Designing an antibody Fv against a Moraxellaceae transcriptional regulator

The target is a transcriptional regulator from Moraxellaceae, possibly just one domain of it.

Target sequence: MQPIRVTYNQACELLSIKRDALRQLVQKDPAFPKPYKQGSTRQAPVYFDYADLVAWHNNQKATNSEMEA

Starting antibody: VH: QVQLQQPGAELVKPGASVRLSCKASGYDFTNSFMYWVRQRPGQGLQSIGGIFPYSGRTNFNERFKTKATLTVDKSSSIAYLQLNSLTSEDSAVYYCTRLFILRSGWLFPYWGQGTLVTVSA VL: DIQMTQTTSSLSASLGDRVTISCRASQDISNLLNWYQQKPDGTVKLLIYYAKNLRSGVSSRFSGSGSGTDYSLTIKNLEQEDIATYFCQQGKSDHGTFGGGTKLEIK

The two are predicted to dock like this:
Amino acid sequence: MQPIRVTYNQACELLSIKRDALRQLVQKDPAFPKPYKQGSTRQAPVYFDYADLVAWHNNQKATNSEMEA
Amino acid sequence: QVQLQQPGAELVKPGASVRLSCKASGYDFTNSFMYWVRQRPGQGLQSIGGIFPYSGRTNFNERFKTKATLTVDKSSSIAYLQLNSLTSEDSAVYYCTRLFILRSGWLFPYWGQGTLVTVSA
Amino acid sequence: DIQMTQTTSSLSASLGDRVTISCRASQDISNLLNWYQQKPDGTVKLLIYYAKNLRSGVSSRFSGSGSGTDYSLTIKNLEQEDIATYFCQQGKSDHGTFGGGTKLEIK
């Protein structure tokens, strides 16, 4: 069963990257999914849509393949 | 083969709007970021902004945020650049190009042939 | 914004020559520097990416060098088909900034 949404730490695990690398992706890669908060406070949980992370990964796979070809 | 097909030219009147098309083929349009770049006569290349067709999310160069609108038609694999309130300063060649972000760097490995927009009374 | 400067706006050379086109960034771009060829008909091609990597299908007469803020494109054994304008582009920050271009003409 695939998740619908994931936390910031779960996204790091799924992508096999550390939190600083994920932060850089969010800030600097316009194709990378934007996280969203569940609530209006500063401490509200932050999530990514799981399907969006998969779509971004597929873009990266295609990008690498096309440049190596 | 990756192809980005653009009409060759558009002649428009000042004050009007124009919608430029870029028909993509030969790759997964939905999961590839599309960018737009303009070149005014005798000048270099200037990034306008781009759109990720999967989400419809845009990334604009601030100076074009009110001048331009970016959309896609995923079923037809067409990206659109709409330019509003045209003046003679908008006369330029407008390219669509694919943005690749590889190892944190931006590069543009595929380009359309460009559309020459001429704004003339 | 990172500004990209190509101080030579046009360059004239003979067939068979070796030419070098320079590009300077206003700050360190960590080798995220790309080179493009724009033919007279407006066709644009990526030649070299990330300072030194030759794009598949591009002639080995083209090579890139440099680091930090200073980068160069070298073309060996100039051919008629090399008549074009050459642009550098930084890939480090938003929107990728292009240099003003260097127009190459062959006598």

The site spans a loop around P30 and a mostly helical stretch from D52 to A69, contacted mainly by the heavy chain. Antibody residues are marked HC (heavy chain) or LC (light chain) and numbered sequentially along each chain; unmarked residues are the target's.

All structures and outcomes come from comparing computer predictions, with nothing measured. Each design is built on and compared with the current lead, initially the starting antibody.

1. Q: LC R55, in CDR-L2, only grazes M67. What does LC R55->Y do? A: The design ranks worse. The tyrosine packs against M67, but HC P109 loses its hold there, so the ring may merely displace an existing contact.

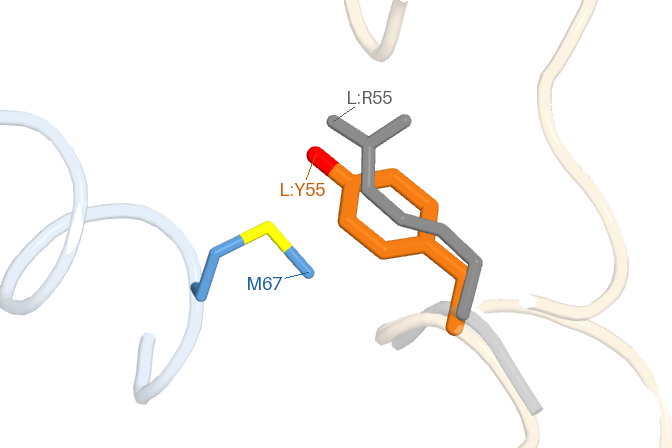
LC R55->Y beside M67, with the old side chain gray, the new one orange and the target blue. Each close-up shows one of several predicted models, with close polar atoms joined by dashes; the text follows the consensus of the predictions, so the two can differ.

2. Q: LC D94, in CDR-L3, has no steady target contact. How does LC D94->L fare? A: It ranks worse. Leucine just brushes K28, while HC R57 loses its hydrogen bond to the P30 backbone, probably a poor exchange.

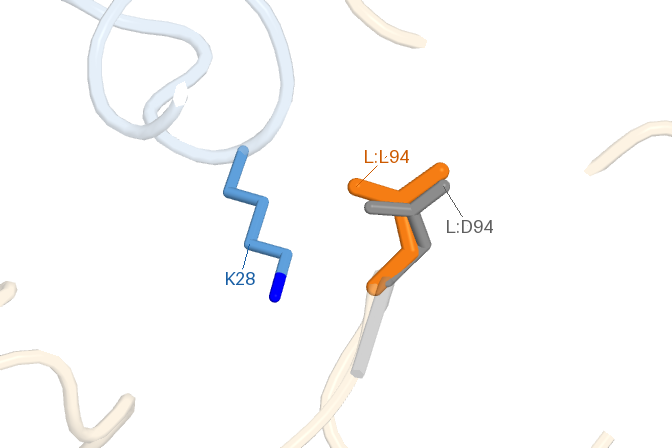
LC D94->L with target K28.

3. Q: LC S56, in CDR-L2, hydrogen-bonds to the A69 backbone. What comes of LC S56->T? A: The ranking is about the same, and the current lead stays. Threonine keeps the hydroxyl and the bond; its extra methyl seems to add nothing.

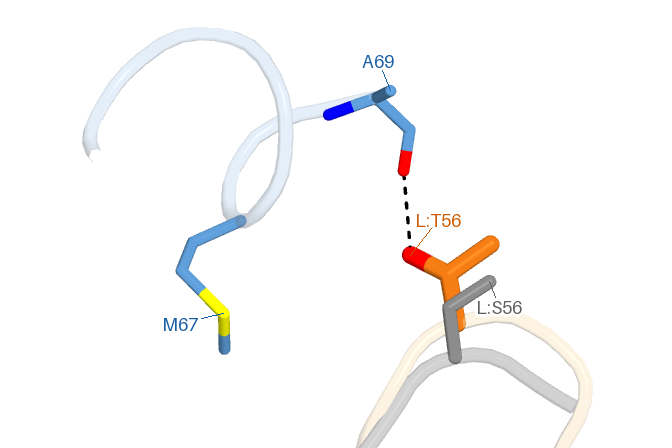
LC S56->T with target M67 and A69.

4. Q: HC F33 (CDR-H1) packs against P30 and A31. HC R57 (CDR-H2) hydrogen-bonds to the backbone of P30 and F32 and leans on K34. HC R98 (CDR-H3) forms a salt bridge with E66. What if HC F33->L, HC R57->F and HC R98->D come together? A: This design ranks far worse, with no reliable binding pose. Putting an acid opposite E66, shrinking the cover over P30 and removing hydrogen-bond donors could each contribute; their effects cannot be separated.

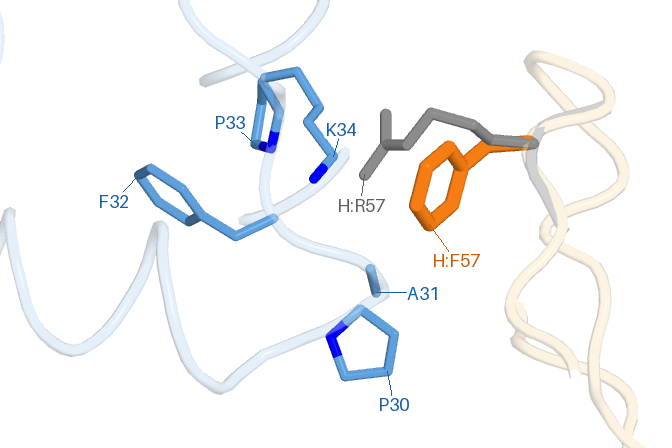
HC R57->F with target P30 to K34, the variant laid onto the earlier design's pose.

5. Q: HC F100, in CDR-H3, rests against T63, E66 and M67. What happens with HC F100->T? A: It ranks far worse, and the complex cannot be placed with confidence. Threonine is probably too small to cover this helical surface as the ring does.

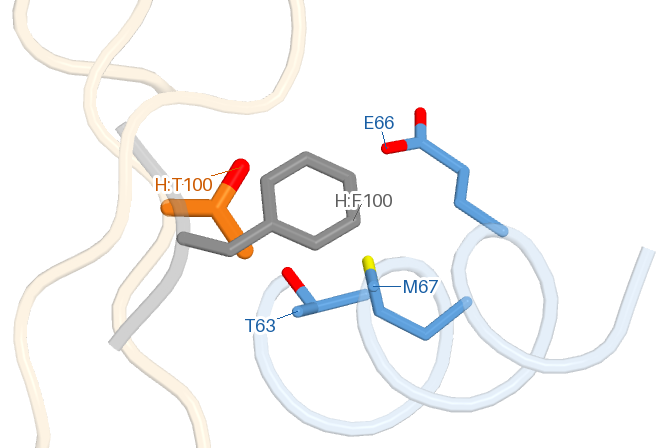
HC F100->T with target T63, E66 and M67.

6. Q: HC F52, in CDR-H2, packs against A31. How does HC F52->M compare? A: The design ranks worse. Methionine still meets A31. Elsewhere, HC R103 pairs with E68 and LC Y49 bonds to the M67 backbone, while LC S56 releases A69. The contacts give no clear reason, though a rigid ring may seat better than a flexible chain.

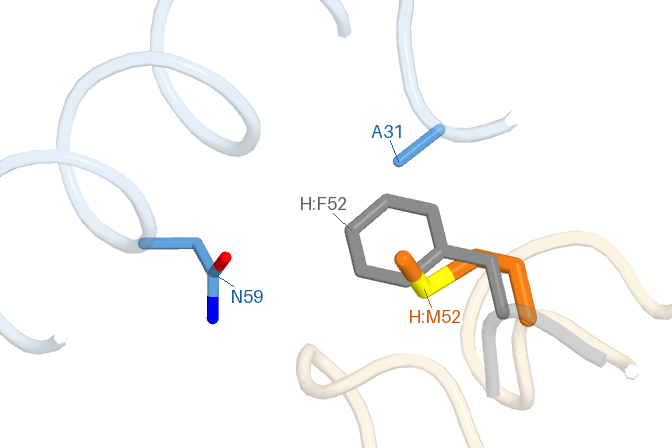
HC F52->M with target A31 and N59.

7. Q: HC S104, in CDR-H3, makes no lasting target contact. What does HC S104->L do? A: It ranks better and becomes the current lead. Leucine packs against Q24 and L25, likely burying helical surface that the small, polar serine cannot reach.

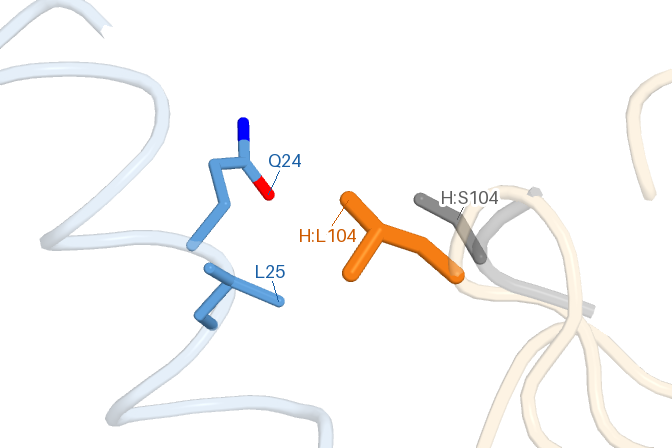
HC S104->L with target Q24 and L25.

8. Q: HC I101 packs against D29 and P30, and its backbone hydrogen-bonds to Q60. HC R103, also in CDR-H3, and LC K92, in CDR-L3, lack steady contacts. How do HC I101->T, HC R103->Y and LC K92->Y fare together? A: The combination ranks worse. Threonine keeps the D29 and Q60 contacts and adds a hydrogen bond to D29, but leaves P30. HC Y103 finds no partner, and LC Y92 only skims K28. Burying a hydroxyl or removing two positive charges may be costly, but no substitution is isolated.

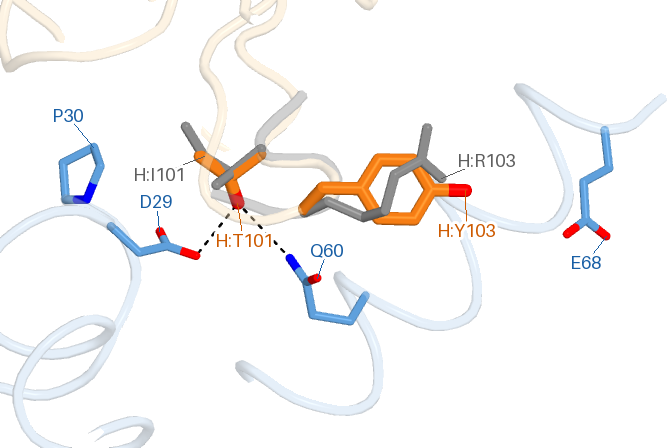
HC I101->T and HC R103->Y with target D29, P30, Q60 and E68.

9. Q: HC F100 still covers T63, E66 and M67. What follows from HC F100->Y? A: The result ranks worse. Tyrosine retains the packing and hydrogen-bonds to E66, but the salt bridge from HC R98 disappears. Although HC L102 and LC Y49 gain contacts, the hydroxyl apparently competes with a more valuable partner for E66.

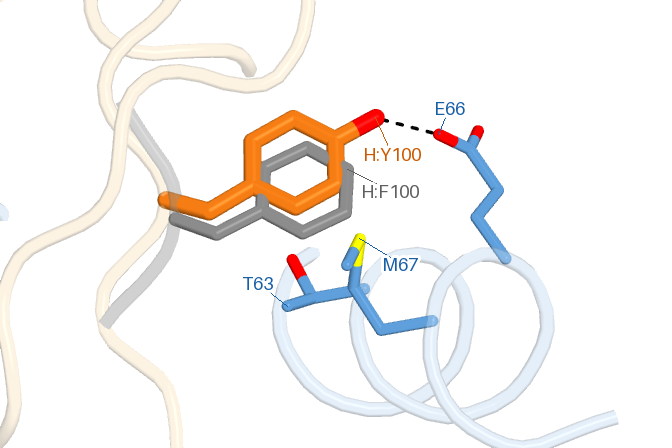
HC F100->Y with target T63, E66 and M67.

10. Q: HC N31, in CDR-H1, touches N58 and hydrogen-bonds through its backbone to N59. What about HC N31->D? A: It ranks far worse, leaving no dependable pose. The shape hardly changes, so the likely trouble is a negative charge pressed against the helix without a positive partner.

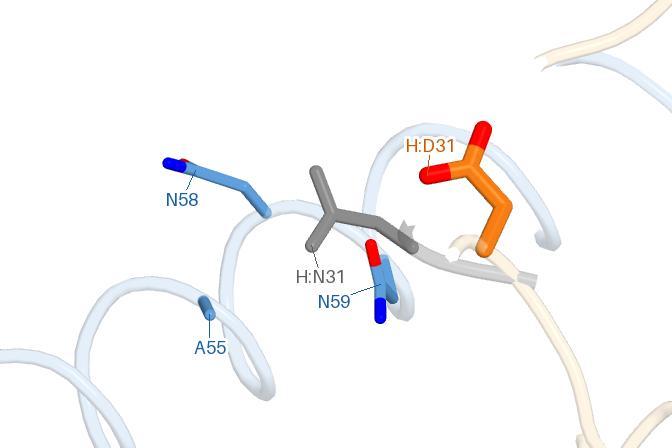
HC N31->D with target A55, N58 and N59.

11. Q: HC I101 lies against D29 and P30, its backbone bonded to Q60. What does HC I101->V do alone? A: This design ranks better and is the new current lead. Valine keeps the D29 and Q60 contacts, while HC L99 now packs against P30 and HC W106 bonds to the K28 backbone. A smaller side chain that remains nonpolar may let CDR-H3 settle closer.

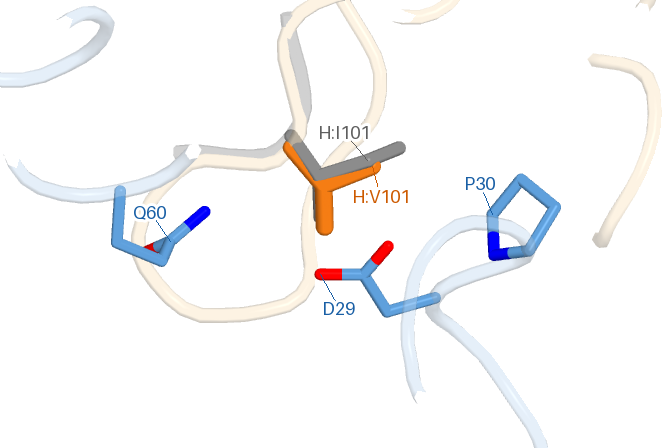
HC I101->V with target D29, P30 and Q60.

12. Q: In CDR-H2, HC P53 and HC S55 have no steady contacts, while HC R57 touches K34 and bonds to the backbone of P30 and F32. What comes of HC P53->A, HC S55->N and HC R57->N? A: Together they rank better, and all three enter the current lead. HC N55 takes over packing and hydrogen bonding at D52 from HC Y54. HC A53 makes no contact, and HC N57 only grazes K34, but the HC T58 backbone now bonds to K34. HC F52 gains A55, and HC L102 gains M67. The loop seems to reseat favorably, though credit belongs to the set.

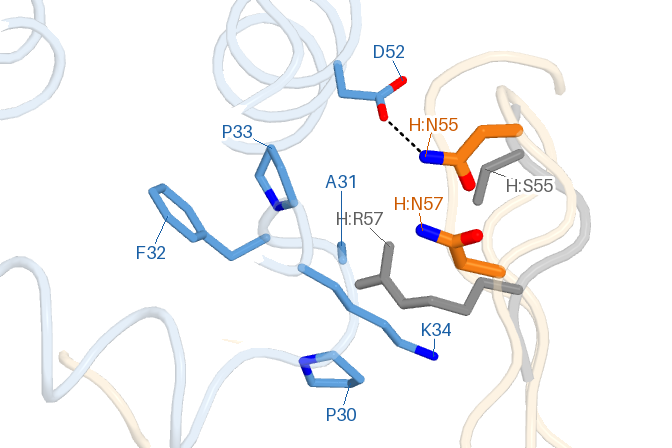
HC R57->N and HC S55->N with target P30 to K34 and D52.

13. Q: HC L99, in CDR-H3, packs against P30. How does HC L99->V fare? A: It ranks far worse. Valine loses P30; HC N31 loses its bond to N59, and HC L104 leaves Q24 and L25. New packing, including HC V101 on P30, does not compensate. Leucine's length and shape probably help position the whole interface.

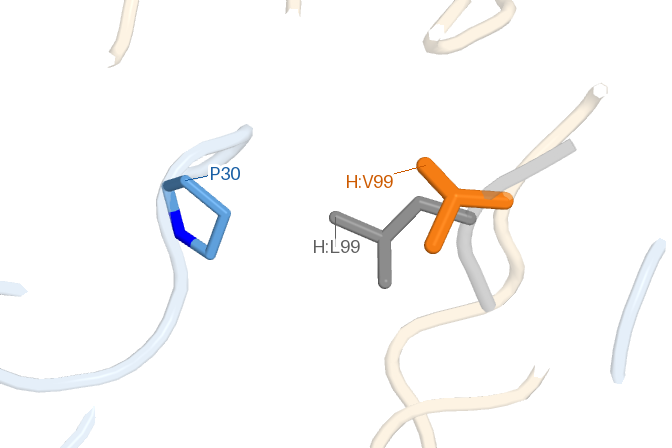
HC L99->V with target P30.

14. Q: HC S32, in CDR-H1, lightly touches N59. What happens with HC S32->R? A: The design ranks far worse. Arginine gains a hydrogen bond to T63 and a salt bridge to E66, and HC Y54 regains its bond to D52. However, HC N31 loses N58, and HC F52 loses A55 and N59, suggesting that the added bulk pries these loops off the helix.

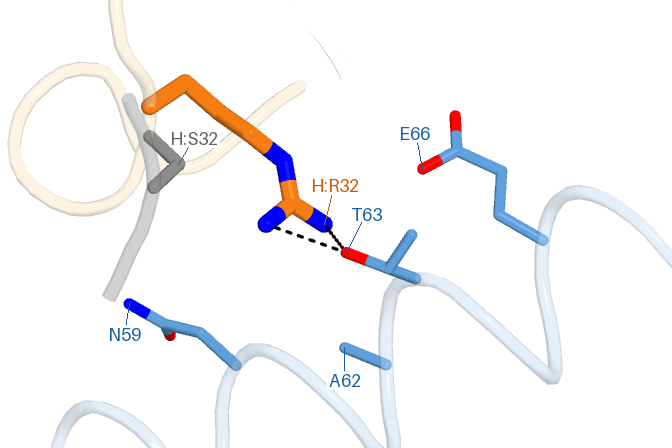
HC S32->R with target N59, A62, T63 and E66.

15. Q: With HC L99 resting on P30, what does HC L99->R do? A: This ranks far worse, and no trustworthy pose emerges. A long, charged side chain likely fits poorly where leucine meets the nonpolar proline ring.

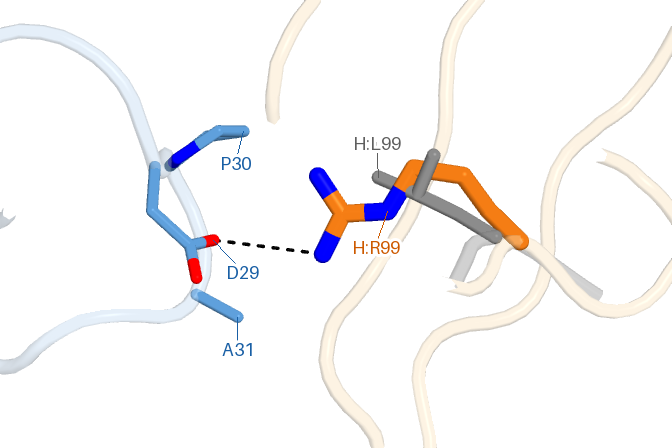
HC L99->R with target D29, P30 and A31.

16. Q: HC Y54 (CDR-H2) packs against A51 and A55, HC L99 against P30, and HC V101 against D29, with a backbone bond to Q60. How do HC Y54->N, HC L99->R and HC V101->Q fare? A: The trio ranks far worse, with the pose uncertain. All three replace packing side chains with more polar ones, but HC L99->R has this effect alone, so the other two cannot be judged.

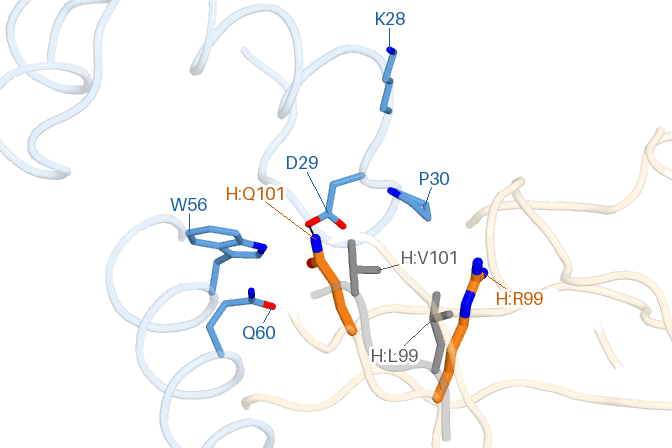
HC V101->Q and HC L99->R with target K28, D29, P30, W56 and Q60.

The best overall is design 12, which carries HC P53->A, HC S55->N, HC R57->N, HC I101->V and HC S104->L. It ranks far better than the start, with a confidently predicted interface.

Final sequence: VH: QVQLQQPGAELVKPGASVRLSCKASGYDFTNSFMYWVRQRPGQGLQSIGGIFAYNGNTNFNERFKTKATLTVDKSSSIAYLQLNSLTSEDSAVYYCTRLFVLRLGWLFPYWGQGTLVTVSA VL: DIQMTQTTSSLSASLGDRVTISCRASQDISNLLNWYQQKPDGTVKLLIYYAKNLRSGVSSRFSGSGSGTDYSLTIKNLEQEDIATYFCQQGKSDHGTFGGGTKLEIK

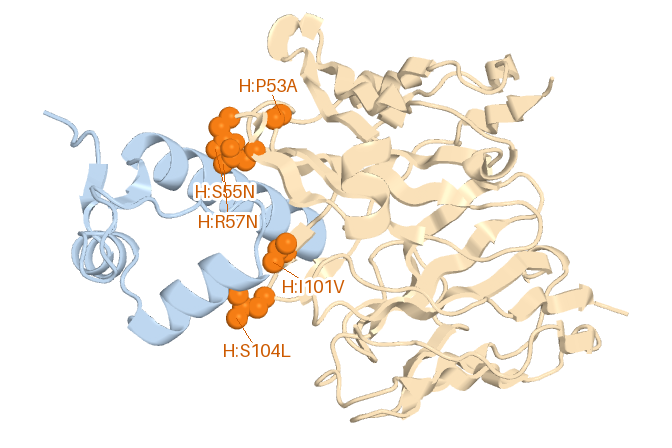
The final complex, with the target pale blue, the antibody pale orange and the substituted side chains as orange spheres.

What does this target want? The predictions favor nonpolar packing led by CDR-H3: leucine at HC 99 against P30, phenylalanine at HC 100 across T63, E66 and M67, a compact valine at HC 101 beside D29, and leucine at HC 104 reaching Q24 and L25. HC F33 and HC W106 complete the cover over P30, and HC 52 prefers phenylalanine to methionine.

Around this packing, the favored design keeps HC R98 paired with E66, a neutral HC N31 against N58 and N59, and a small HC S32. HC N55 bonds to D52, supported only as part of the three CDR-H2 substitutions. Serine or threonine serves at LC 56.

The predictions disfavor shortening or charging HC 99, shrinking HC 100 or adding a hydroxyl to its ring, an acid at HC 31, arginine at HC 32, tyrosine at LC 55 and leucine at LC 94. Weigh any new contact against those it displaces.